User: A tyrosine on one strand of the target meets two different loops of this nanobody. The target is a DUF2958 domain-containing protein from Streptomyces.

Target sequence: MGHNRPTPVTLPNGAEWSVPADTLRTRRGHDFYPTLAQRAAIPALYGTEDIPTPEKVVHLHYFGGACMNWFVTELDPSCGLAFGWAHISDGEWGYFLLPELESISYGPGLVIERDLYWEPKPVREVPQIARVARF

Starting nanobody: QVQLVESGGGLVQAGGSLRLSCAASGSISRILAEGWYRQAPGKQRELVAAITYNGSKKYADSVKGRFTISRDNAKNTVYLQMNSLKPGDTAVYYCNLSTSYNGEPQNYWGQGTQVTVSS

Predicted complex (target, then binder):
């Protein structure tokens, strides 16, 4: 567990990426984390505090099964701590840890997946958030 | 259940200091972030200061150099030291505890403590 610490990678914006590597990549069939350029485009934690909530950009979408969704607006590249909208039961803004999501497995058929077709867009354009959240 | 108990608010003259405390109790899962937010009448709640589980700190620009967030892990208590207070710091201050359990985020908020800075 602790003997294989990931080698840090410098992102295009100069930030250091030291989040643990995928453990379920083979089962998932795709990379859990986006490209280095996409990671560099995501604001650091608290980096959107001056942006009104409807205008904050959702850079990543993760999902599990039909009902679980995580939408990422901010990300700490040193550890993979994200801020965004998480909808597992009622939907809420909060923190979640991407390596924790990467490791989730519910039997042979369910892992958490990165939405490979996601295009960054403001919160007001995400129906799953806009329908429930108050602005 | 998690309970947050805030203390240390009150009335203070401009230039003075206050120290807010937020003690957490109950069945606390993995803590990911803790913070202080404030809300003045007619305004939206805004971040004042936060500290993540790995020790990273963030401050609102309006309080940098004047406020310091710190954490005592043994007591499950987070503090906000507020120095050089200004009338514009008048607000209700809320502590926030963000946790995770098996990927499910949970947020807990304190009841709020009033800080009033007279000119």
């Amino acid at each position: 567990m602790g003997h294989n610490r990931p080698t840090p990678v410098t992102l295009p914006n100069g930030a250091e990426w030291s989040v643990p590597a995928d453990t379920l990549r083979t089962r998932r069939g795709h990379d859990f984390y986006p490209t280095l350029a996409q990671r560099a485009a995501i604001p650091a934690l608290y980096g959107t505090e001056d942006i009104p909530t409807p205008e904050k950009v959702v850079h990543l979408h993760y999902f599990g099964g039909a009902c679980m969704n995580w939408f990422v607006t901010e990300l700490d590249p040193s550890c993979g701590l994200a801020f965004g909208w998480a909808h597992i039961s009622d939907g809420e803004w909060g923190y979640f840890l991407l390596p924790e999501l990467e490791s989730i497995s519910y039997g042979p058929g369910l892992v958490i997946e990165r939405d490979l077709y996601w295009e960054p867009k403001p919160v007001r354009e995400v129906p799953q958030i806009a329908r429930v959240a108050r602005f | 259940q998690v309970q947050l108990v805030e203390s240390g608010g009150g009335l203070v003259q401009a230039g003075g200091s206050l120290r807010l405390s937020c003690a957490a109790s109950g069945s606390i899962s993995r803590i990911l972030a803790e913070g202080w937010y404030r809300q003045a009448p007619g305004k939206q709640r805004e971040l004042v200061a936060a500290i993540t589980y790995n020790g990273s700190k963030k401050y609102a620009d309006s309080v940098k150099g004047r406020f310091t967030i710190s954490r005592d892990n043994a007591k499950n208590t987070v503090y906000l030291q507020m120095n050089s207070l200004k009338p514009g710091d008048t607000a209700v201050y809320y502590c926030n505890l963000s946790t995770s359990y098996n990927g499910e985020p949970q947020n807990y908020w304190g009841q709020g403590t009033q800080v009033t800075v007279s000119s």

How do they fit together?

Expert: That tyrosine is the target's Y95, contacted by the binder's L32 and A33 in CDR1 and S98 and P105 in CDR3. CDR2 lies against the target's Y46, C79 and L81. Numbering runs sequentially along each chain, without an antibody scheme. The structures are models, so every effect on binding described here is a prediction too.

User: Changes refer to the binder. What does the first trial, N102L+N107K, do?

Expert: The modelled interface improves greatly, and this becomes the parent sequence for what follows. In CDR3, N102 has a backbone hydrogen bond to the target's E100, whereas leucine just grazes the target's W70, I88, E100 and I104. K107 gives up the asparagine's hydrogen bonds to the target's E92 and W93 backbone, while the binder's R30 gains contact with the target's L97. Leucine may suit its largely nonpolar surroundings, but these contacts hardly explain so large a gain.

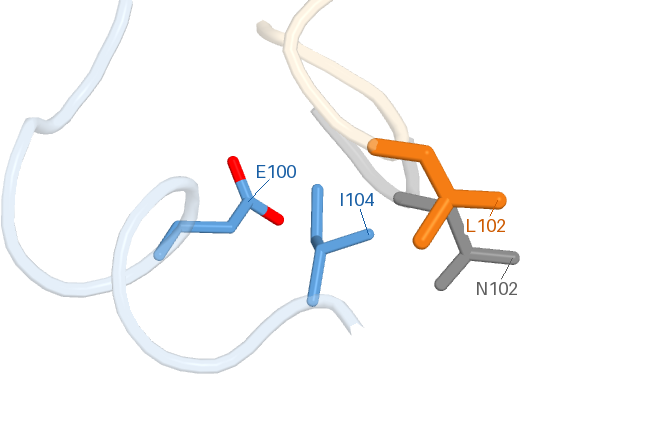
N102L near the target's E100 and I104, with the old side chain gray, the new one orange and target residues blue. Each close-up shows one of several predicted models, with close polar atoms joined by dashes; some don't hold up in repeat predictions, and the text doesn't count them.

User: What about S98D+L102S?

Expert: That pair is expected to hurt. D98 still rests against the target's Y95, and S102 loses leucine's faint contact with the target's W70. A carboxylate beside an aromatic ring may be costly, or serine may be too small.

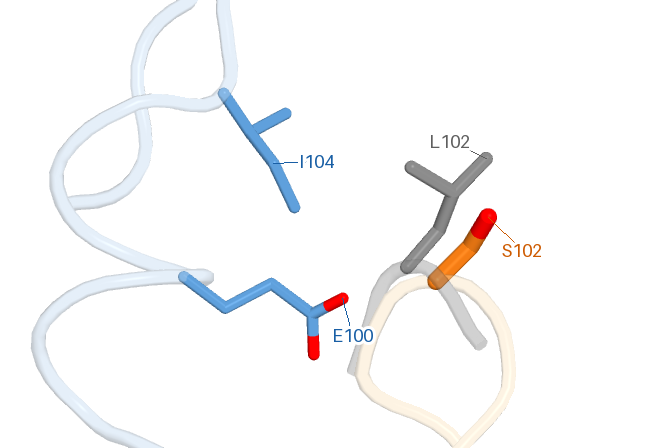
L102S beside the target's E100 and I104.

User: And N54L+S98P?

Expert: It is computed to be strongly unfavorable, and the binder cannot be placed reliably. In the parent sequence, CDR2's N54 hydrogen-bonds to the target's S78 and touches C79, while the binder's S98 meets Y95. Leucine cannot form that side-chain bond, and proline could distort the base of CDR3.

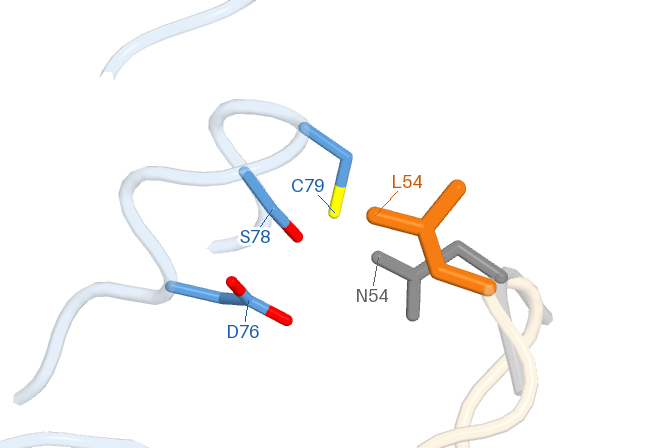
N54L overlaid on the parent's pose, with the target's D76, S78 and C79.

User: How does Y53I+S56G fare in CDR2?

Expert: The modelled interface holds level, so the parent sequence stays. Y53 lies against the target's C79, L81 and L97, while isoleucine only brushes L11, P12 and L81. Glycine drops S56's hydrogen bond to the target's D76. The binder's T52 picks up the target's L45, which may partly compensate.

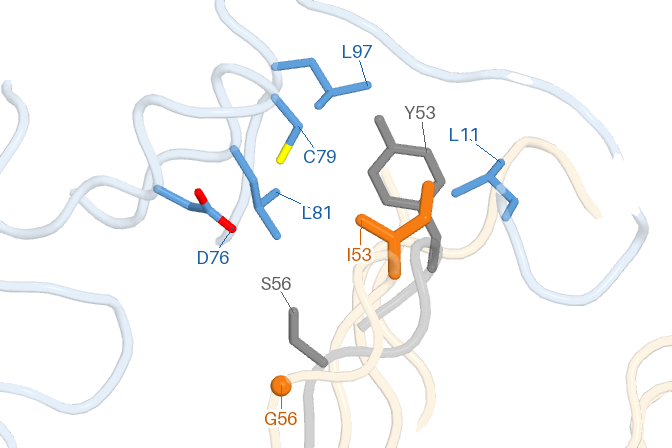
Y53I+S56G with the target's L11, D76, C79, L81 and L97.

User: What happens with N54P+G103I?

Expert: The modelled interface deteriorates sharply. P54 touches the target's L11 and C79 but lacks the bond to S78, and the binder's Y53 leaves C79 and L81. In CDR3, I103 presses against the target's W70, I88, E100 and L101, without glycine's backbone hydrogen bond to W70. The added nonpolar contact apparently fails to offset these losses.

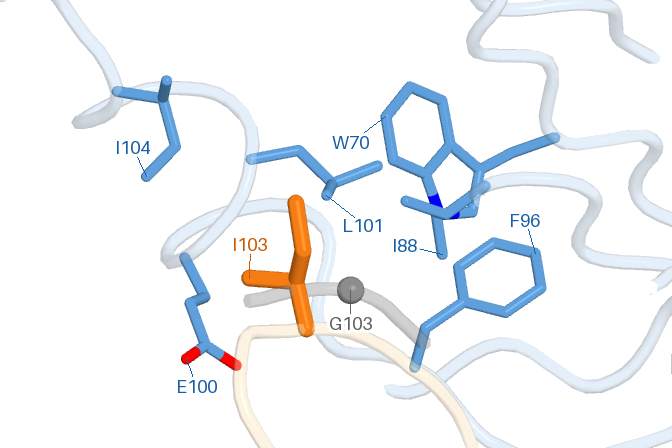
G103I among the target's W70, I88, F96, E100, L101 and I104.

User: And L102K+Q106R in CDR3?

Expert: The pair is computed to be neutral and is not kept. K102 skims the same target residues as leucine, plus Y106, and R106 stays as marginal to the target's E92 as glutamine. Neither new charge forms a salt bridge, despite nearby glutamates.

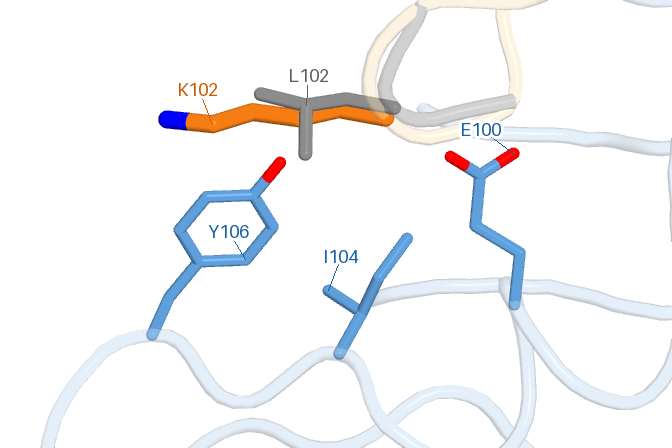
L102K near the target's E100, I104 and Y106.

User: What does T52V+P105H do?

Expert: It is expected to hurt badly. CDR2's V52 keeps the target's L81 and adds L45. In CDR3, P105 sits against the target's A86, E92, G94 and Y95, whereas histidine keeps A86 and hydrogen-bonds to E92 but leaves G94 and Y95. The pose shifts, and the binder's E104 loses its bond to the target's S89. Proline's compact ring may fit these strands better.

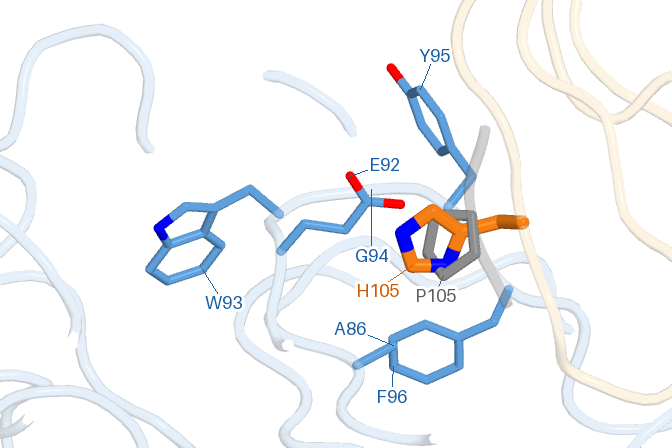
P105H with the target's A86, E92, W93, G94, Y95 and F96.

User: How about K58R+L102R?

Expert: Little change is expected, and the parent sequence stands. CDR2's R58 keeps lysine's contact with the target's Y46 and adds a hydrogen bond to its backbone, without evident benefit. R102 makes only glancing contacts, suggesting that this position accepts various long side chains.

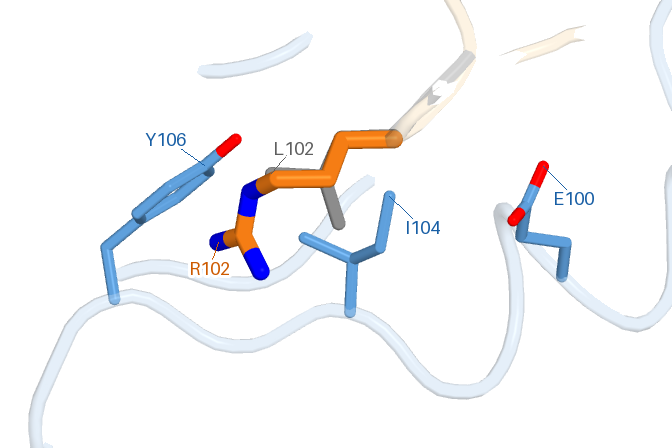
L102R near the target's E100, I104 and Y106.

User: And R30M+K58W?

Expert: The modelled interface deteriorates severely, with no dependable binding pose. In the parent sequence, CDR1's R30 touches the target's L97, and CDR2's K58 meets Y46. Methionine removes a charge that can pair with the target's E100, and tryptophan may crowd Y46, but either could be responsible.

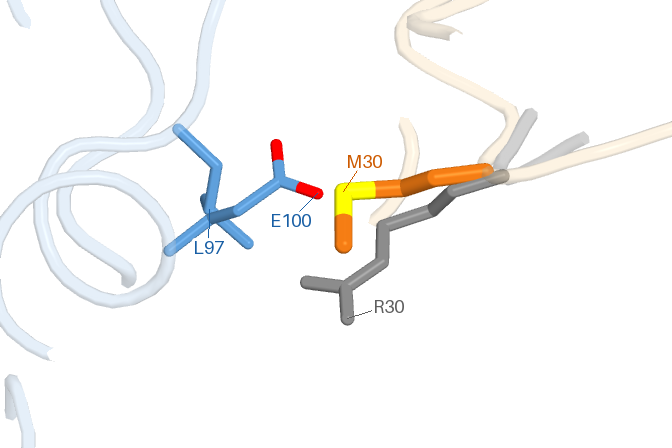
R30M overlaid on the parent's pose, with the target's L97 and E100.

User: What comes of A33V+E104I?

Expert: This is computed to be favorable, and both changes enter the parent sequence. CDR1's V33 keeps alanine's contact with the target's Y95, offering more hydrocarbon to the ring. In CDR3, the binder's I104 stays against the target's I88 while shedding glutamate's hydrogen bond to S89. A better nonpolar match at either spot plausibly outweighs that bond.

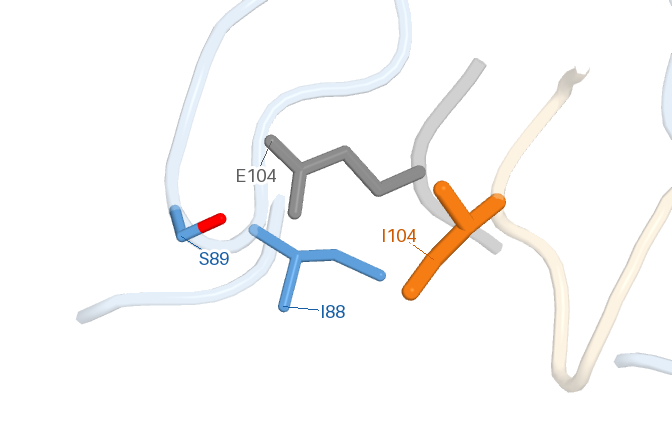
E104I beside the target's I88 and S89.

User: What about T52S+I104M?

Expert: The modelled interface is essentially unchanged, so neither carries forward. S52 trades contact with the target's L81 for a backbone hydrogen bond to Y46, and methionine still covers I88. The binder's N54 and K107 gain bonds to the target's D76 and W93, while framework L47 leaves Y46. These exchanges seem to cancel.

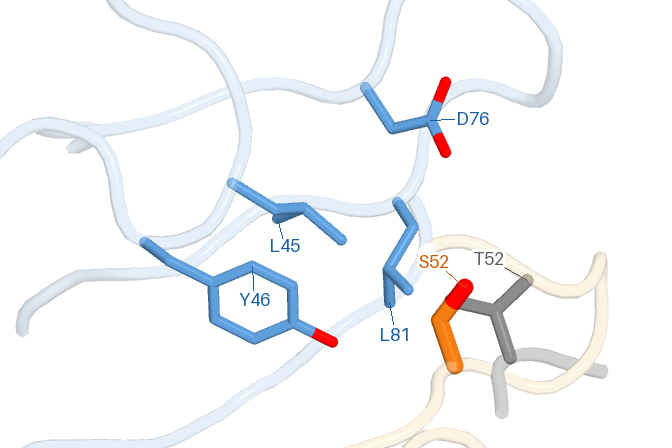
T52S with the target's L45, Y46, D76 and L81.

User: And R30F+N54Q?

Expert: Together they are expected to hurt. R30 touches the target's P6 and forms a salt bridge with E100, while phenylalanine finds no lasting partner. Q54 retains asparagine's contact with the target's C79, making the lost charge pair the likelier cause.

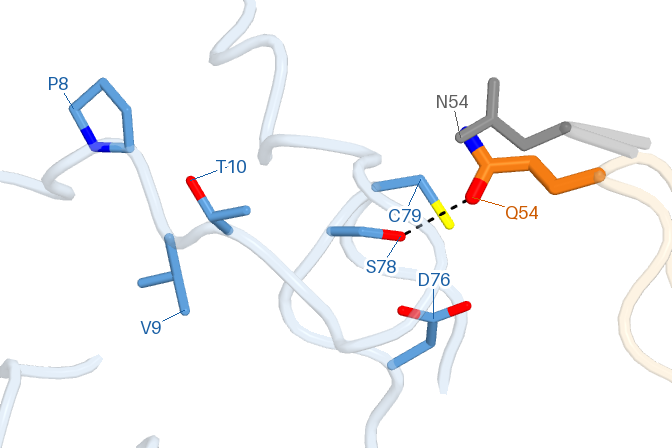
N54Q with the target's P8, V9, T10, D76, S78 and C79.

User: How does T99S+S100G turn out in CDR3?

Expert: It is computed to be neutral, leaving the parent sequence in place. Position 99 only grazes the target's Y95 either way. Glycine removes the hydrogen bond from the binder's S100 to the target's E100, and the binder's L32 slips off L97. Both contacts appear dispensable here.

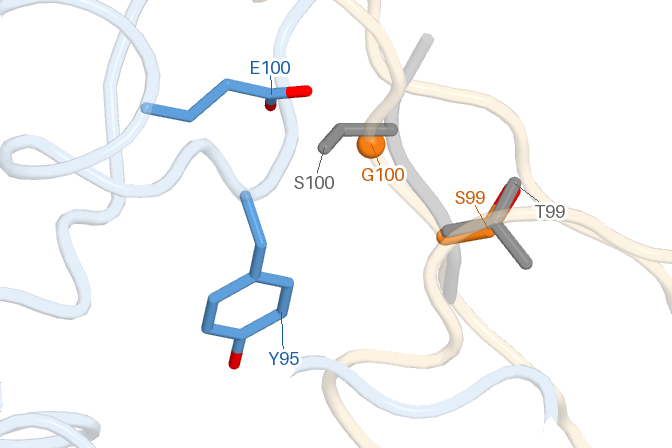
T99S+S100G near the target's Y95 and E100.

User: What does L32Y+P105S give?

Expert: A strongly unfavorable computed result, with no trustworthy placement of the binder. In the parent sequence, CDR1's L32 nestles among the target's L81, Y95, F96 and L97, and CDR3's P105 covers A86, G94 and Y95. Tyrosine may overfill the first spot, while serine loses proline's rigidity and nonpolar surface.

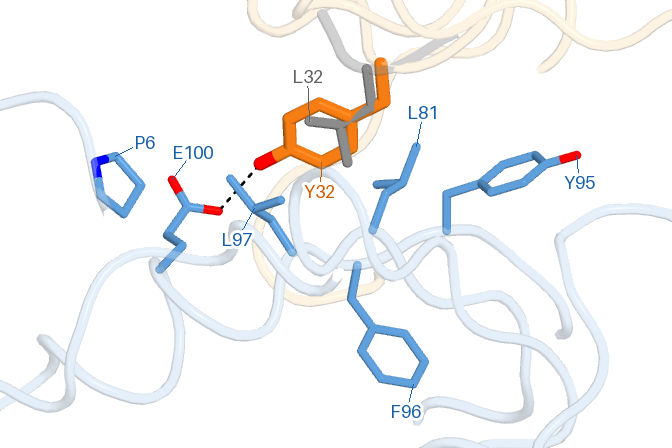
L32Y among the target's P6, L81, Y95, F96, L97 and E100.

User: And Y53D+K58Q?

Expert: Here the modelled interface deteriorates greatly. Y53 contacts the target's P6, C79 and L97 and hydrogen-bonds to the C79 backbone, whereas aspartate holds none of these. Q58 still meets the target's Y46. Since isoleucine at 53 is tolerated in an earlier pairing, a short, charged side chain on this nonpolar patch is the likelier problem.

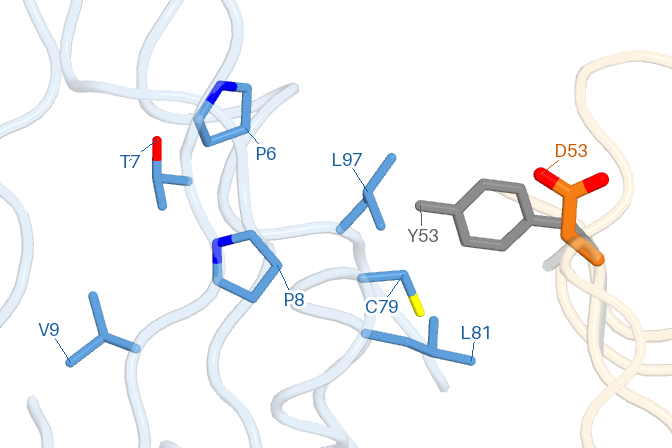
Y53D with the target's P6, T7, P8, V9, C79, L81 and L97.

User: What about T52V+G103F?

Expert: The computed effect is unfavorable. V52 loosens threonine's contact with the target's L81. F103 reaches the target's E100, L101 and I104 but loses the backbone bond to W70, and the binder's L32 leaves F96 and L97. Both bulky replacements for G103 lose that bond, suggesting glycine permits a close approach, though neither is tested alone.

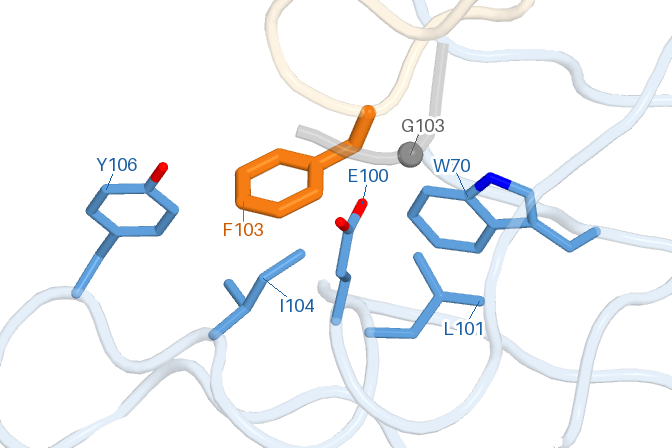
G103F with the target's W70, E100, L101, I104 and Y106.

User: And K58H+S98N?

Expert: The pair is expected to help and joins the parent sequence. H58 stays against the target's Y46, and N98 against Y95. A modest ring and a neutral amide may each fit a tyrosine well, but the contact partners are unchanged and do not explain the gain.

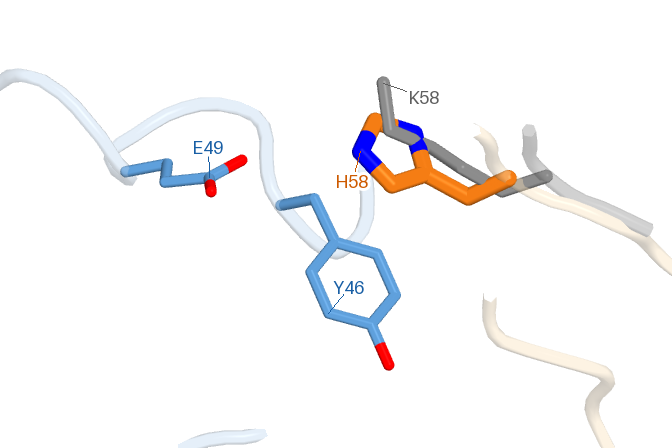
K58H beside the target's Y46 and E49.

User: Which design comes out best overall?

Expert: The one carrying A33V+K58H+S98N+N102L+E104I+N107K. Its modelled interface is confidently predicted and greatly improved over the start.

Final sequence: QVQLVESGGGLVQAGGSLRLSCAASGSISRILVEGWYRQAPGKQRELVAAITYNGSKHYADSVKGRFTISRDNAKNTVYLQMNSLKPGDTAVYYCNLNTSYLGIPQKYWGQGTQVTVSS

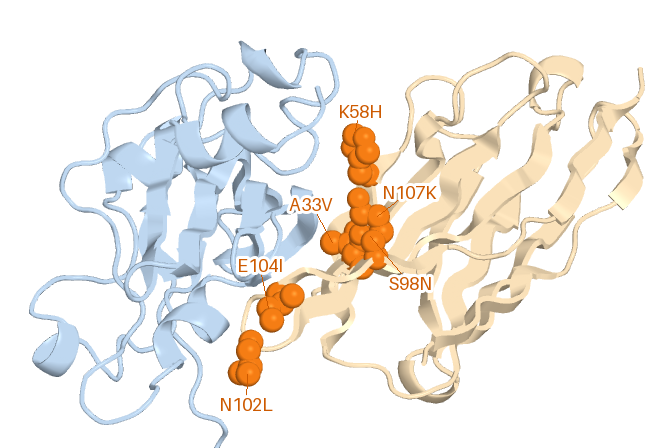
The final complex, target pale blue and binder pale orange, with side chains that differ from the start as orange spheres.

User: What does this target want from a binder?

Expert: The predictions favor close, mostly nonpolar coverage of the target's Y95, supplied by the binder's L32, V33, N98 and P105. They also favor a hydrophobic side chain at binder position 104 against the target's I88, a sizeable uncharged one at 53 by C79 and L81, and histidine, lysine or arginine at 58 against Y46. For polar contacts, they favor R30 paired with the target's E100, and G103 with its backbone bonded to W70. Binder position 102 accepts leucine or a long basic residue.

Since every trial pairs changes, individual effects remain inferences. With that limit, the predictions argue against replacing the binder's R30 or P105, adding bulk at 32 or 103, and placing aspartate at 53 or 98, proline at 54 or 98, valine at 52, or tryptophan at 58.